Researcher: How does a small helical binder grip a surface where hydrophobic side chains lie among charged ones? The target is a NIPSNAP domain-containing protein from Pseudomonadota, and the binder has 64 residues.

Target: MHQQPKDSILSQIFIELYSYRPAWIALQPDERARFSDGVQAALVELTSNGVEVIGWGFNDLEADRRAPYDFFCIYRVPSFEFQRAFDDAVAASGWHDFFEQHSVSGALAAPAEILAANVALRRPEPHA

Starting binder: MMREDLRELLRRARRDGVPEELVEEAAEIFEKYEDSEDPMYLRYYAFFYGVKLVVAAFKARERR

Co-folded model of the target and the binder:
Amino acid sequence: MHQQPKDSILSQIFIELYSYRPAWIALQPDERARFSDGVQAALVELTSNGVEVIGWGFNDLEADRRAPYDFFCIYRVPSFEFQRAFDDAVAASGWHDFFEQHSVSGALAAPAEILAANVALRRPEPHA
Amino acid sequence: MMREDLRELLRRARRDGVPEELVEEAAEIFEKYEDSEDPMYLRYYAFFYGVKLVVAAFKARERR
């Protein structure tokens, strides 16, 4: 299935949600630091090549309706296909031995577009 | 020998047109650290080279 190149440009948001696994906590601090140096180098590679790091952050501990994750990473990526390949590389690295991951992603839309879609939802049929 | 998920990364990179030199570089590093006394070395390099391979595949597709 071919994709329009314009649809892949800079509109795709990718959010990784992470929790620390016991194996990460069990590492010595210098072991964690060595791994983290590699992550920083990889981030430079990504940002030099079409990925925007919008930001990373810790998940507020006392937020109402808090998602059960420790920190999050927000990116704008070149396309969904790039995102899928990146996810596979992350998985192959062994990253998930240390962090549980879930993700949210999608193309950005104007709030008005989302609100209109919410209004336009089809009602269930009265009879099955 | 080398983990299957790392082999798949390399196979995908070749299919996507990543320069052979980079694929071979990554493969050599993965093999070098496969049985490392400290498994953190393989994790470090797998992450770093995994990202490099993904970026290179993206660049190869842009040239088409």
């Amino acid at each position: 299935m071919h994709q329009q190149p314009k649809d892949s440009i800079l509109s795709q948001i990718f959010i990784e949600l992470y929790s620390y696994r016991p194996a990460w906590i069990a590492l010595q601090p210098d072991e964690r630091a060595r791994f983290s140096d590699g992550v920083q180098a990889a981030l430079v590679e990504l940002t030099s090549n079409g990925v925007e790091v919008i930001g990373w952050g810790f998940n507020d501990l006392e937020a109402d309706r808090r998602a059960p994750y420790d920190f999050f990473c927000i990116y704008r990526v070149p396309s969904f296909e790039f995102q899928r390949a990146f996810d596979d590389a992350v998985a192959a690295s062994g990253w998930h031995d240390f962090f549980e991951q879930h993700s949210v992603s999608g193309a950005l839309a104007a709030p008005a577009e989302i609100l209109a879609a919410n209004v336009a939802l089809r009602r269930p049929e009265p009879h099955a | 020998m080398m983990r299957e998920d790392l082999r798949e990364l390399l196979r995908r990179a070749r299919r996507d047109g990543v320069p052979e030199e980079l694929v071979e570089e990554a493969a050599e590093i993965f093999e070098k650290y496969e049985d490392s006394e400290d498994p953190m070395y393989l994790r470090y390099y797998a992450f770093f080279y995994g990202v490099k391979l993904v970026v290179a595949a993206f660049k190869a597709r842009e040239r088409r």

Modeller: It has to bury the greasy parts without stranding the charges. All structures and outcomes here are computed, not measured.

Researcher: Take D5R+M40I. The binder's Asp5 touches target Ala92, and its Met40, on helix 3, touches Leu27, Phe35 and Phe98. Does this strengthen or weaken the complex?

Modeller: It is predicted to strengthen it, so this variant becomes the parent. Arg5 also reaches target Ala91, while Ile40 keeps methionine's partners and adds Glu31 and Arg34. Broader packing may help, but neither swap can be credited alone.

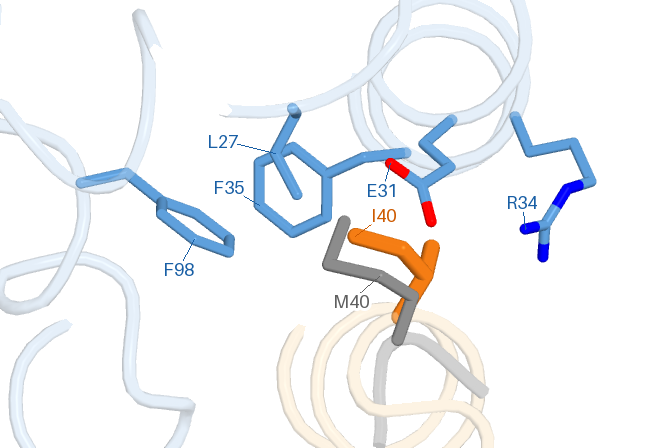
M40I beside Leu27, Phe35 and Phe98, with the old side chain gray, the new one orange and target residues blue. Dashes in these pictures mark polar contacts in a single prediction; the description keeps to bonds found in a majority of the models.

Researcher: In R12N+V54M, Arg12 starts out salt-bridged to target Asp88, and Val54 rests on Phe82, Ala85 and Phe86. Would binding suffer?

Modeller: No, it should hold steady, and the parent stays. Asn12 has no lasting contact, while Met54 keeps valine's partners. The bridge may be dispensable, unless methionine compensates.

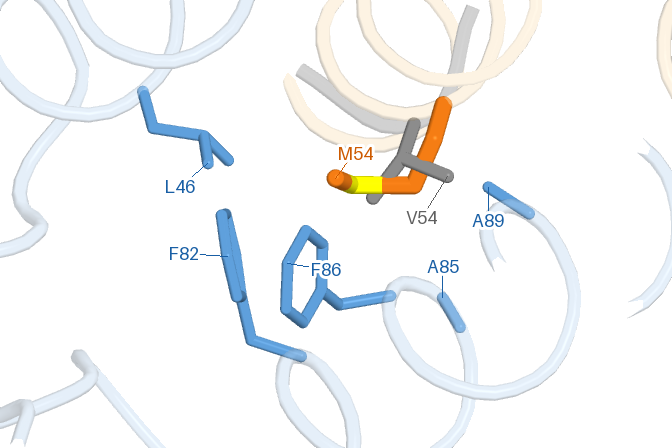
V54M with target Phe82, Ala85 and Phe86.

Researcher: Y44R replaces a tyrosine lying against target Asp37 and Gly38. Gain, loss or neutral?

Modeller: A predicted gain, and it is carried forward. Arg44 hydrogen-bonds to the backbone of target Arg34 and packs against Phe35. Its long chain and polar tip probably suit this mixed patch.

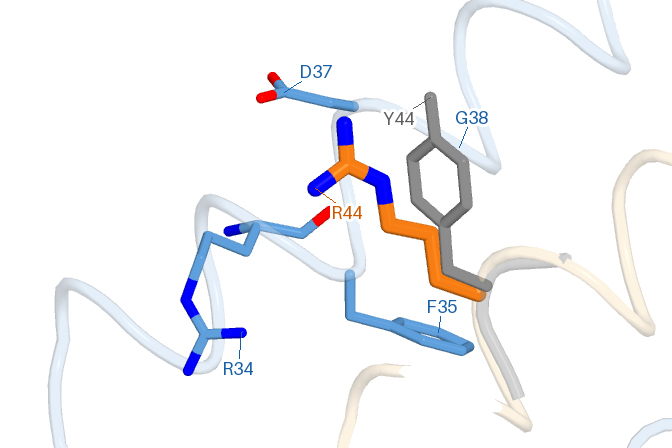
Y44R with target Arg34, Phe35, Asp37 and Gly38.

Researcher: Arg5 touches target Ala92, and Phe58 meets Glu81 and Phe82. Is binding better or worse after R5F+F58N?

Modeller: Worse, by prediction, so both are dropped. Phe5 covers Ala91 and Ala92, but Asn58 retains only Phe82. A small amide may cover that ring poorly, though either swap could be responsible.

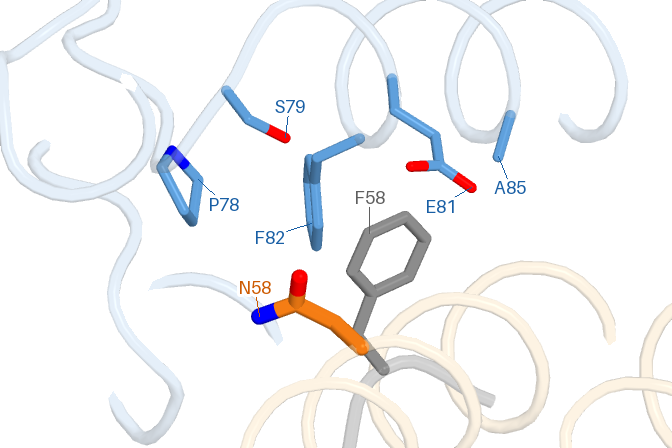
F58N with target Glu81 and Phe82.

Researcher: Phe48 covers target Ala41 and Ala42, and Val54 still sits on Phe82, Ala85 and Phe86. Which way does F48R+V54A push binding?

Modeller: Sharply downward in the model, and the parent stands. Arg48 keeps only Ala41, and Ala54 only Ala85. New salt bridges form elsewhere, but apparently cannot repay the lost hydrophobic packing.

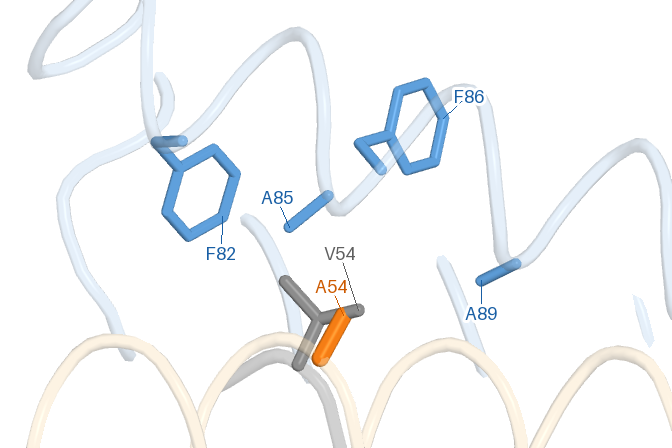
V54A with target Phe82, Ala85 and Phe86.

Researcher: F47M+F58Y changes Phe47, which contacts target Val39, Ala42, Ser93 and Trp95, and Phe58, against Glu81 and Phe82. Stronger or weaker?

Modeller: Neither, computationally, so nothing is kept. Met47 loses only Ala42, and Tyr58 lies on Pro78 and Phe82. Both plausibly preserve enough nonpolar surface.

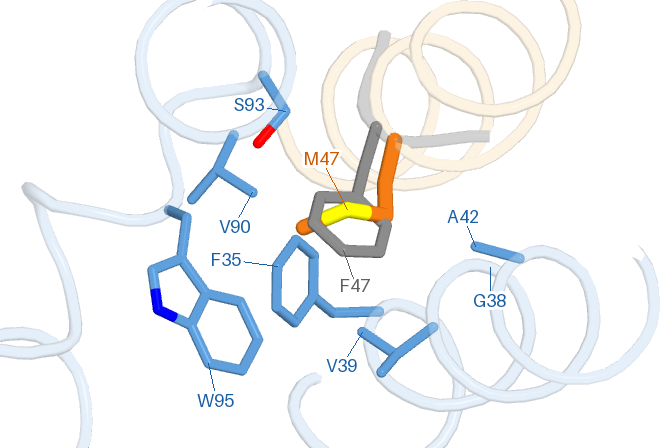
F47M with target Val39, Ala42, Ser93 and Trp95.

Researcher: D38Y+F47L alters that same Phe47 and the loop residue Asp38, which pairs with target Arg34 but lies near the like-charged Glu31. Would binding suffer?

Modeller: No change is expected, and the parent remains. Tyr38 makes no stable contact, so attraction and repulsion may vanish together. Leu47 trades Trp95 for Val90, suggesting this pocket needs no ring.

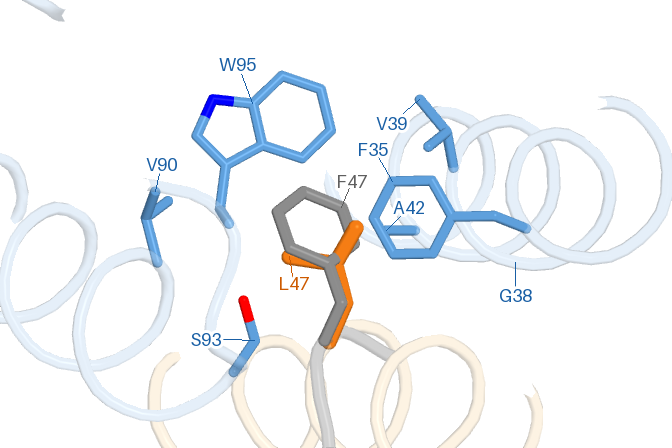
F47L with target Val39, Ala42, Val90 and Ser93.

Researcher: D38V+F48Y again removes Asp38's pairing with target Arg34, and changes the ring over Ala41 and Ala42. How would you label it?

Modeller: A predicted loss, so it is discarded. Val38 finds no steady partner, and Tyr48 touches only Ala41. Since losing Asp38 is tolerated in the previous variant, I suspect the added hydroxyl, though valine might also strain the loop.

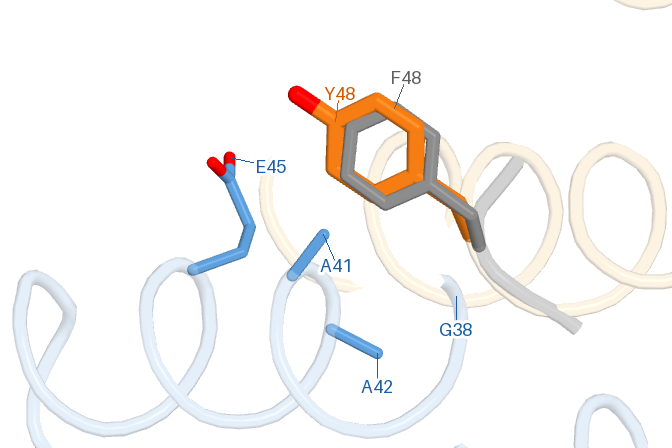
F48Y with target Ala41 and Ala42.

Researcher: Leu9, on helix 1, rests against target Ala89. Better or worse after L9F?

Modeller: Worse, the model suggests, and leucine stays. Phe9 touches Asp88 as well as Ala89, so no missing contact explains it. The ring may be too bulky here.

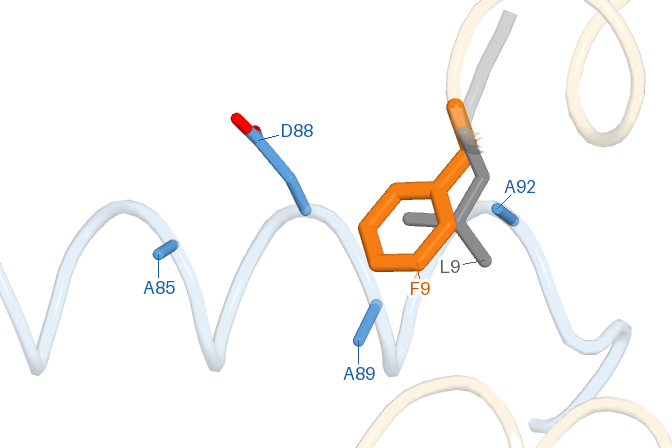
L9F with target Asp88 and Ala89.

Researcher: Where does R5P push binding, given that Arg5 leans on target Ala92?

Modeller: Nowhere, by prediction, and we keep the parent. Pro5 still touches Ala92, although the binder's Met2 loses Ser93. Proline is often tolerated near a helix's start, and arginine's charge seems unnecessary.

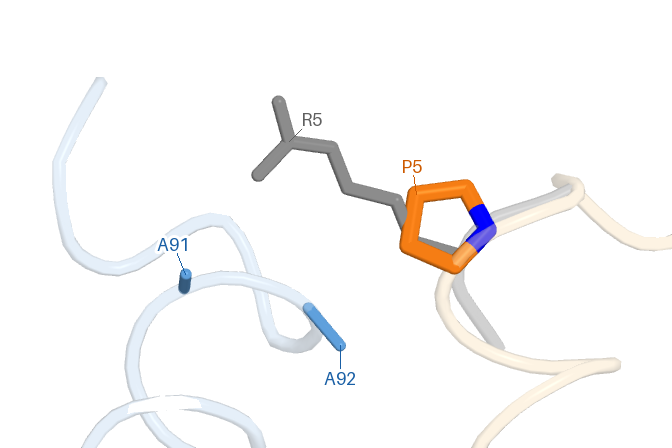
R5P with target Ala91 and Ala92.

Researcher: In L53I+F58L, Leu53 has no regular target contact, while Phe58 meets Glu81 and Phe82. Does the complex strengthen or weaken?

Modeller: It weakens in the prediction, so neither survives. Ile53 remains out of contact and Leu58 keeps both partners, but the binder's Val54 loses Phe82. Position 58 may prefer a ring, or isoleucine may disturb the helix.

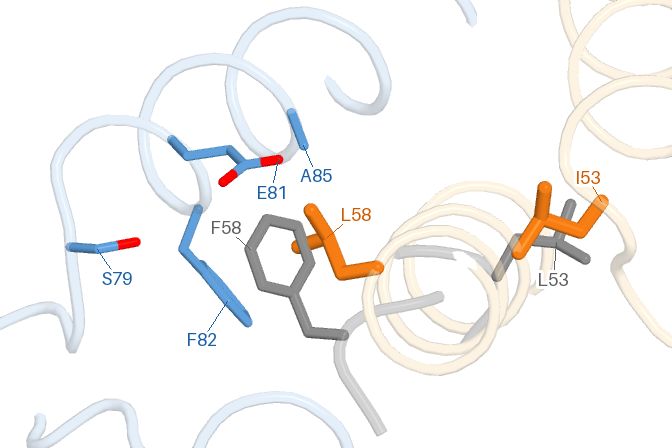
F58L and L53I, with target Glu81 and Phe82.

Researcher: Met2 touches target Ser93 and Gly94, and Arg61 forms a salt bridge with Glu81. Would M2N+R61N hurt binding?

Modeller: No, it should stay level, leaving the parent in place. Asn2 only grazes Ala92 and Asn61 disengages, while the binder's Met1 picks up Ser93 and Asp97. These peripheral contacts look replaceable.

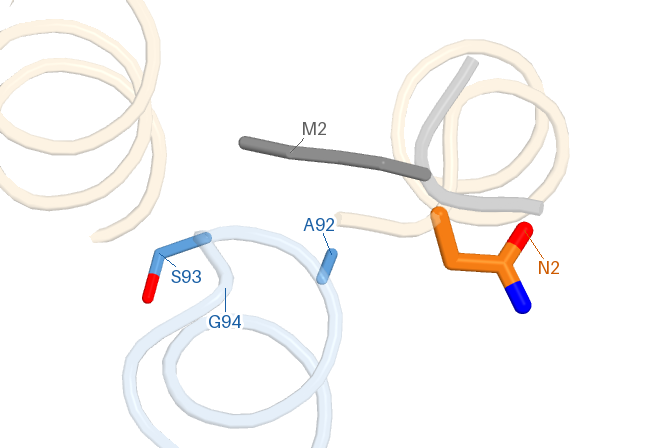
M2N with target Ala92, Ser93 and Gly94.

Researcher: F47I replaces the ring among target Val39, Ala42, Ser93 and Trp95. Gain, loss or neutral?

Modeller: A computed gain, giving a new parent. Ile47 contacts Gly38, Val39, Val90 and Ser93. The binder's Arg44 now bridges to Asp37, and its Lys52 to Glu45. Methionine and leucine bring no gain in their paired variants, so branching near the backbone may be what seats the helix better.

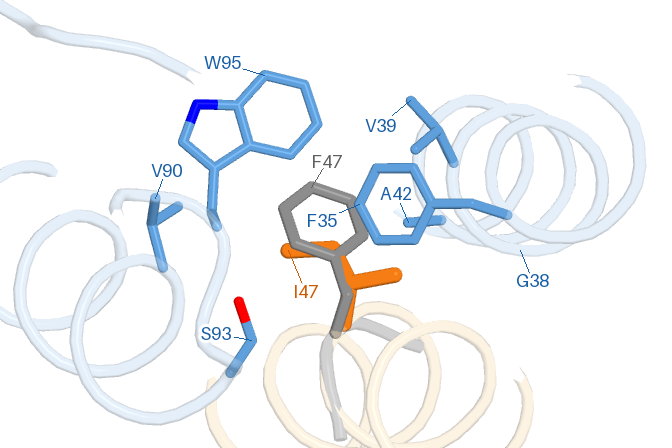
F47I with target Gly38, Val39, Val90 and Ser93.

Researcher: Tyr41 only brushes target Arg34, and Arg61 pairs with Glu81. Would Y41E+R61K bind better or worse?

Modeller: Better, as modelled, and both are carried forward. Glu41 forms a salt bridge with Arg34, while Lys61 preserves the one with Glu81. The added charge pair is the likelier cause, though it isn't isolated.

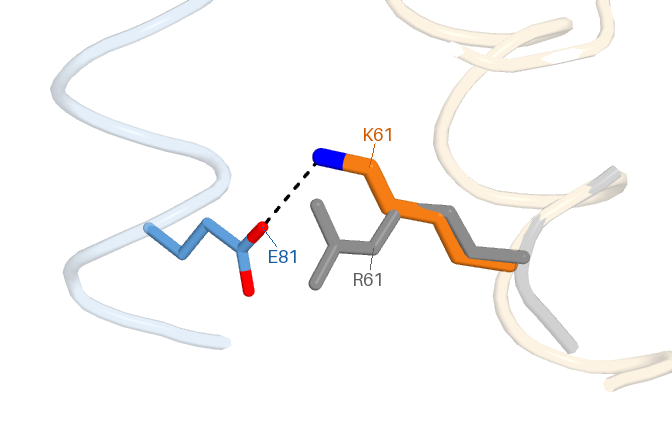
R61K with target Glu81.

Researcher: Arg44 engages target Arg34, Phe35 and Asp37, while Val51 nestles among Ala42, Glu45, Leu46 and Phe86. Which way does R44G+V51I move binding?

Modeller: Predicted binding goes down, so the parent holds. Ile51 keeps valine's partners, but Gly44 loses the hydrogen bond and salt bridge, and the binder's Ile47 slips off Gly38, Val39 and Val90. Glycine, which also destabilizes helices, is the likelier culprit.

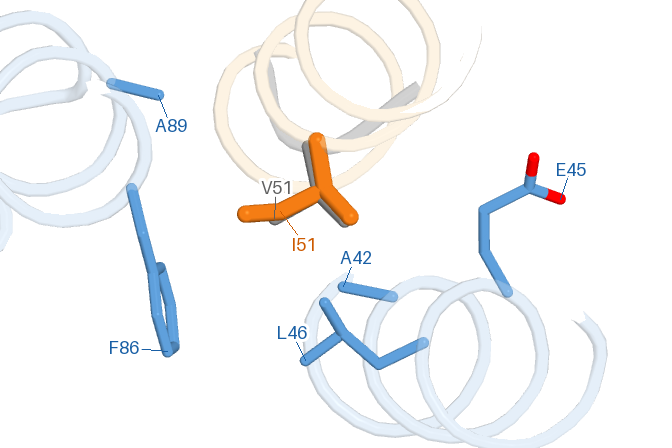
V51I with target Ala42, Glu45, Leu46 and Phe86.

Researcher: Phe58 now lies on target Pro78 and Phe82. Does F58H strengthen or weaken the complex?

Modeller: Neither is predicted, and phenylalanine stays. His58 keeps both partners, although the binder's Arg44 loses its polar bonds. As with tyrosine, a flat ring seems sufficient.

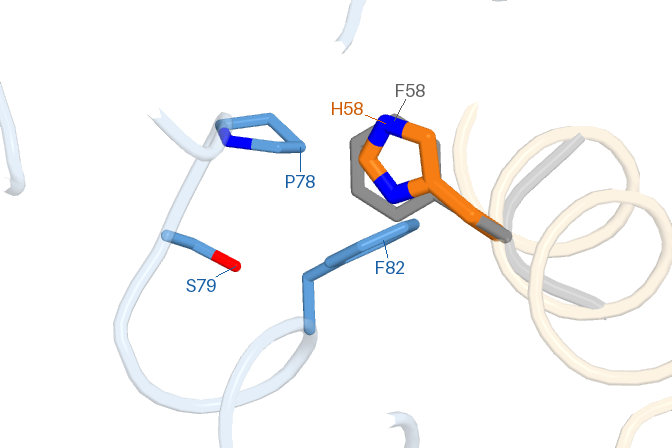
F58H with target Pro78 and Phe82.

Researcher: Which design is best overall?

Modeller: The one carrying D5R+M40I+Y41E+Y44R+F47I+R61K, predicted to bind far better than the start, with a confidently modelled interface.

Final binder: MMRERLRELLRRARRDGVPEELVEEAAEIFEKYEDSEDPIELRRYAIFYGVKLVVAAFKAKERR

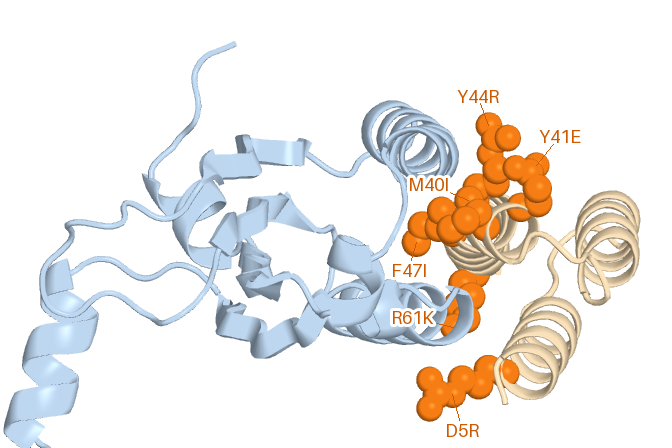
The final complex, with the target pale blue, the binder pale orange and side chains that differ from the start as orange spheres.

Researcher: What does this target want from a binder?

Modeller: The predictions favor a hydrophobic stripe along binder helix 3: Ile40 against target Phe35 and Phe98, Ile47 against Val39 and Val90, Phe48 over Ala41, Val51 and Val54 around Phe86, and a ring at 58 on Phe82. Beside it they favor complementary charges, especially Arg44 near target Asp37 and probably Glu41 facing Arg34. Binder positions 2, 5, 12 and 61 look more forgiving.

They disfavor phenylalanine at 9. On the weaker evidence of paired swaps, they also argue against glycine at 44, arginine or tyrosine at 48, alanine at 54, and asparagine or leucine at 58.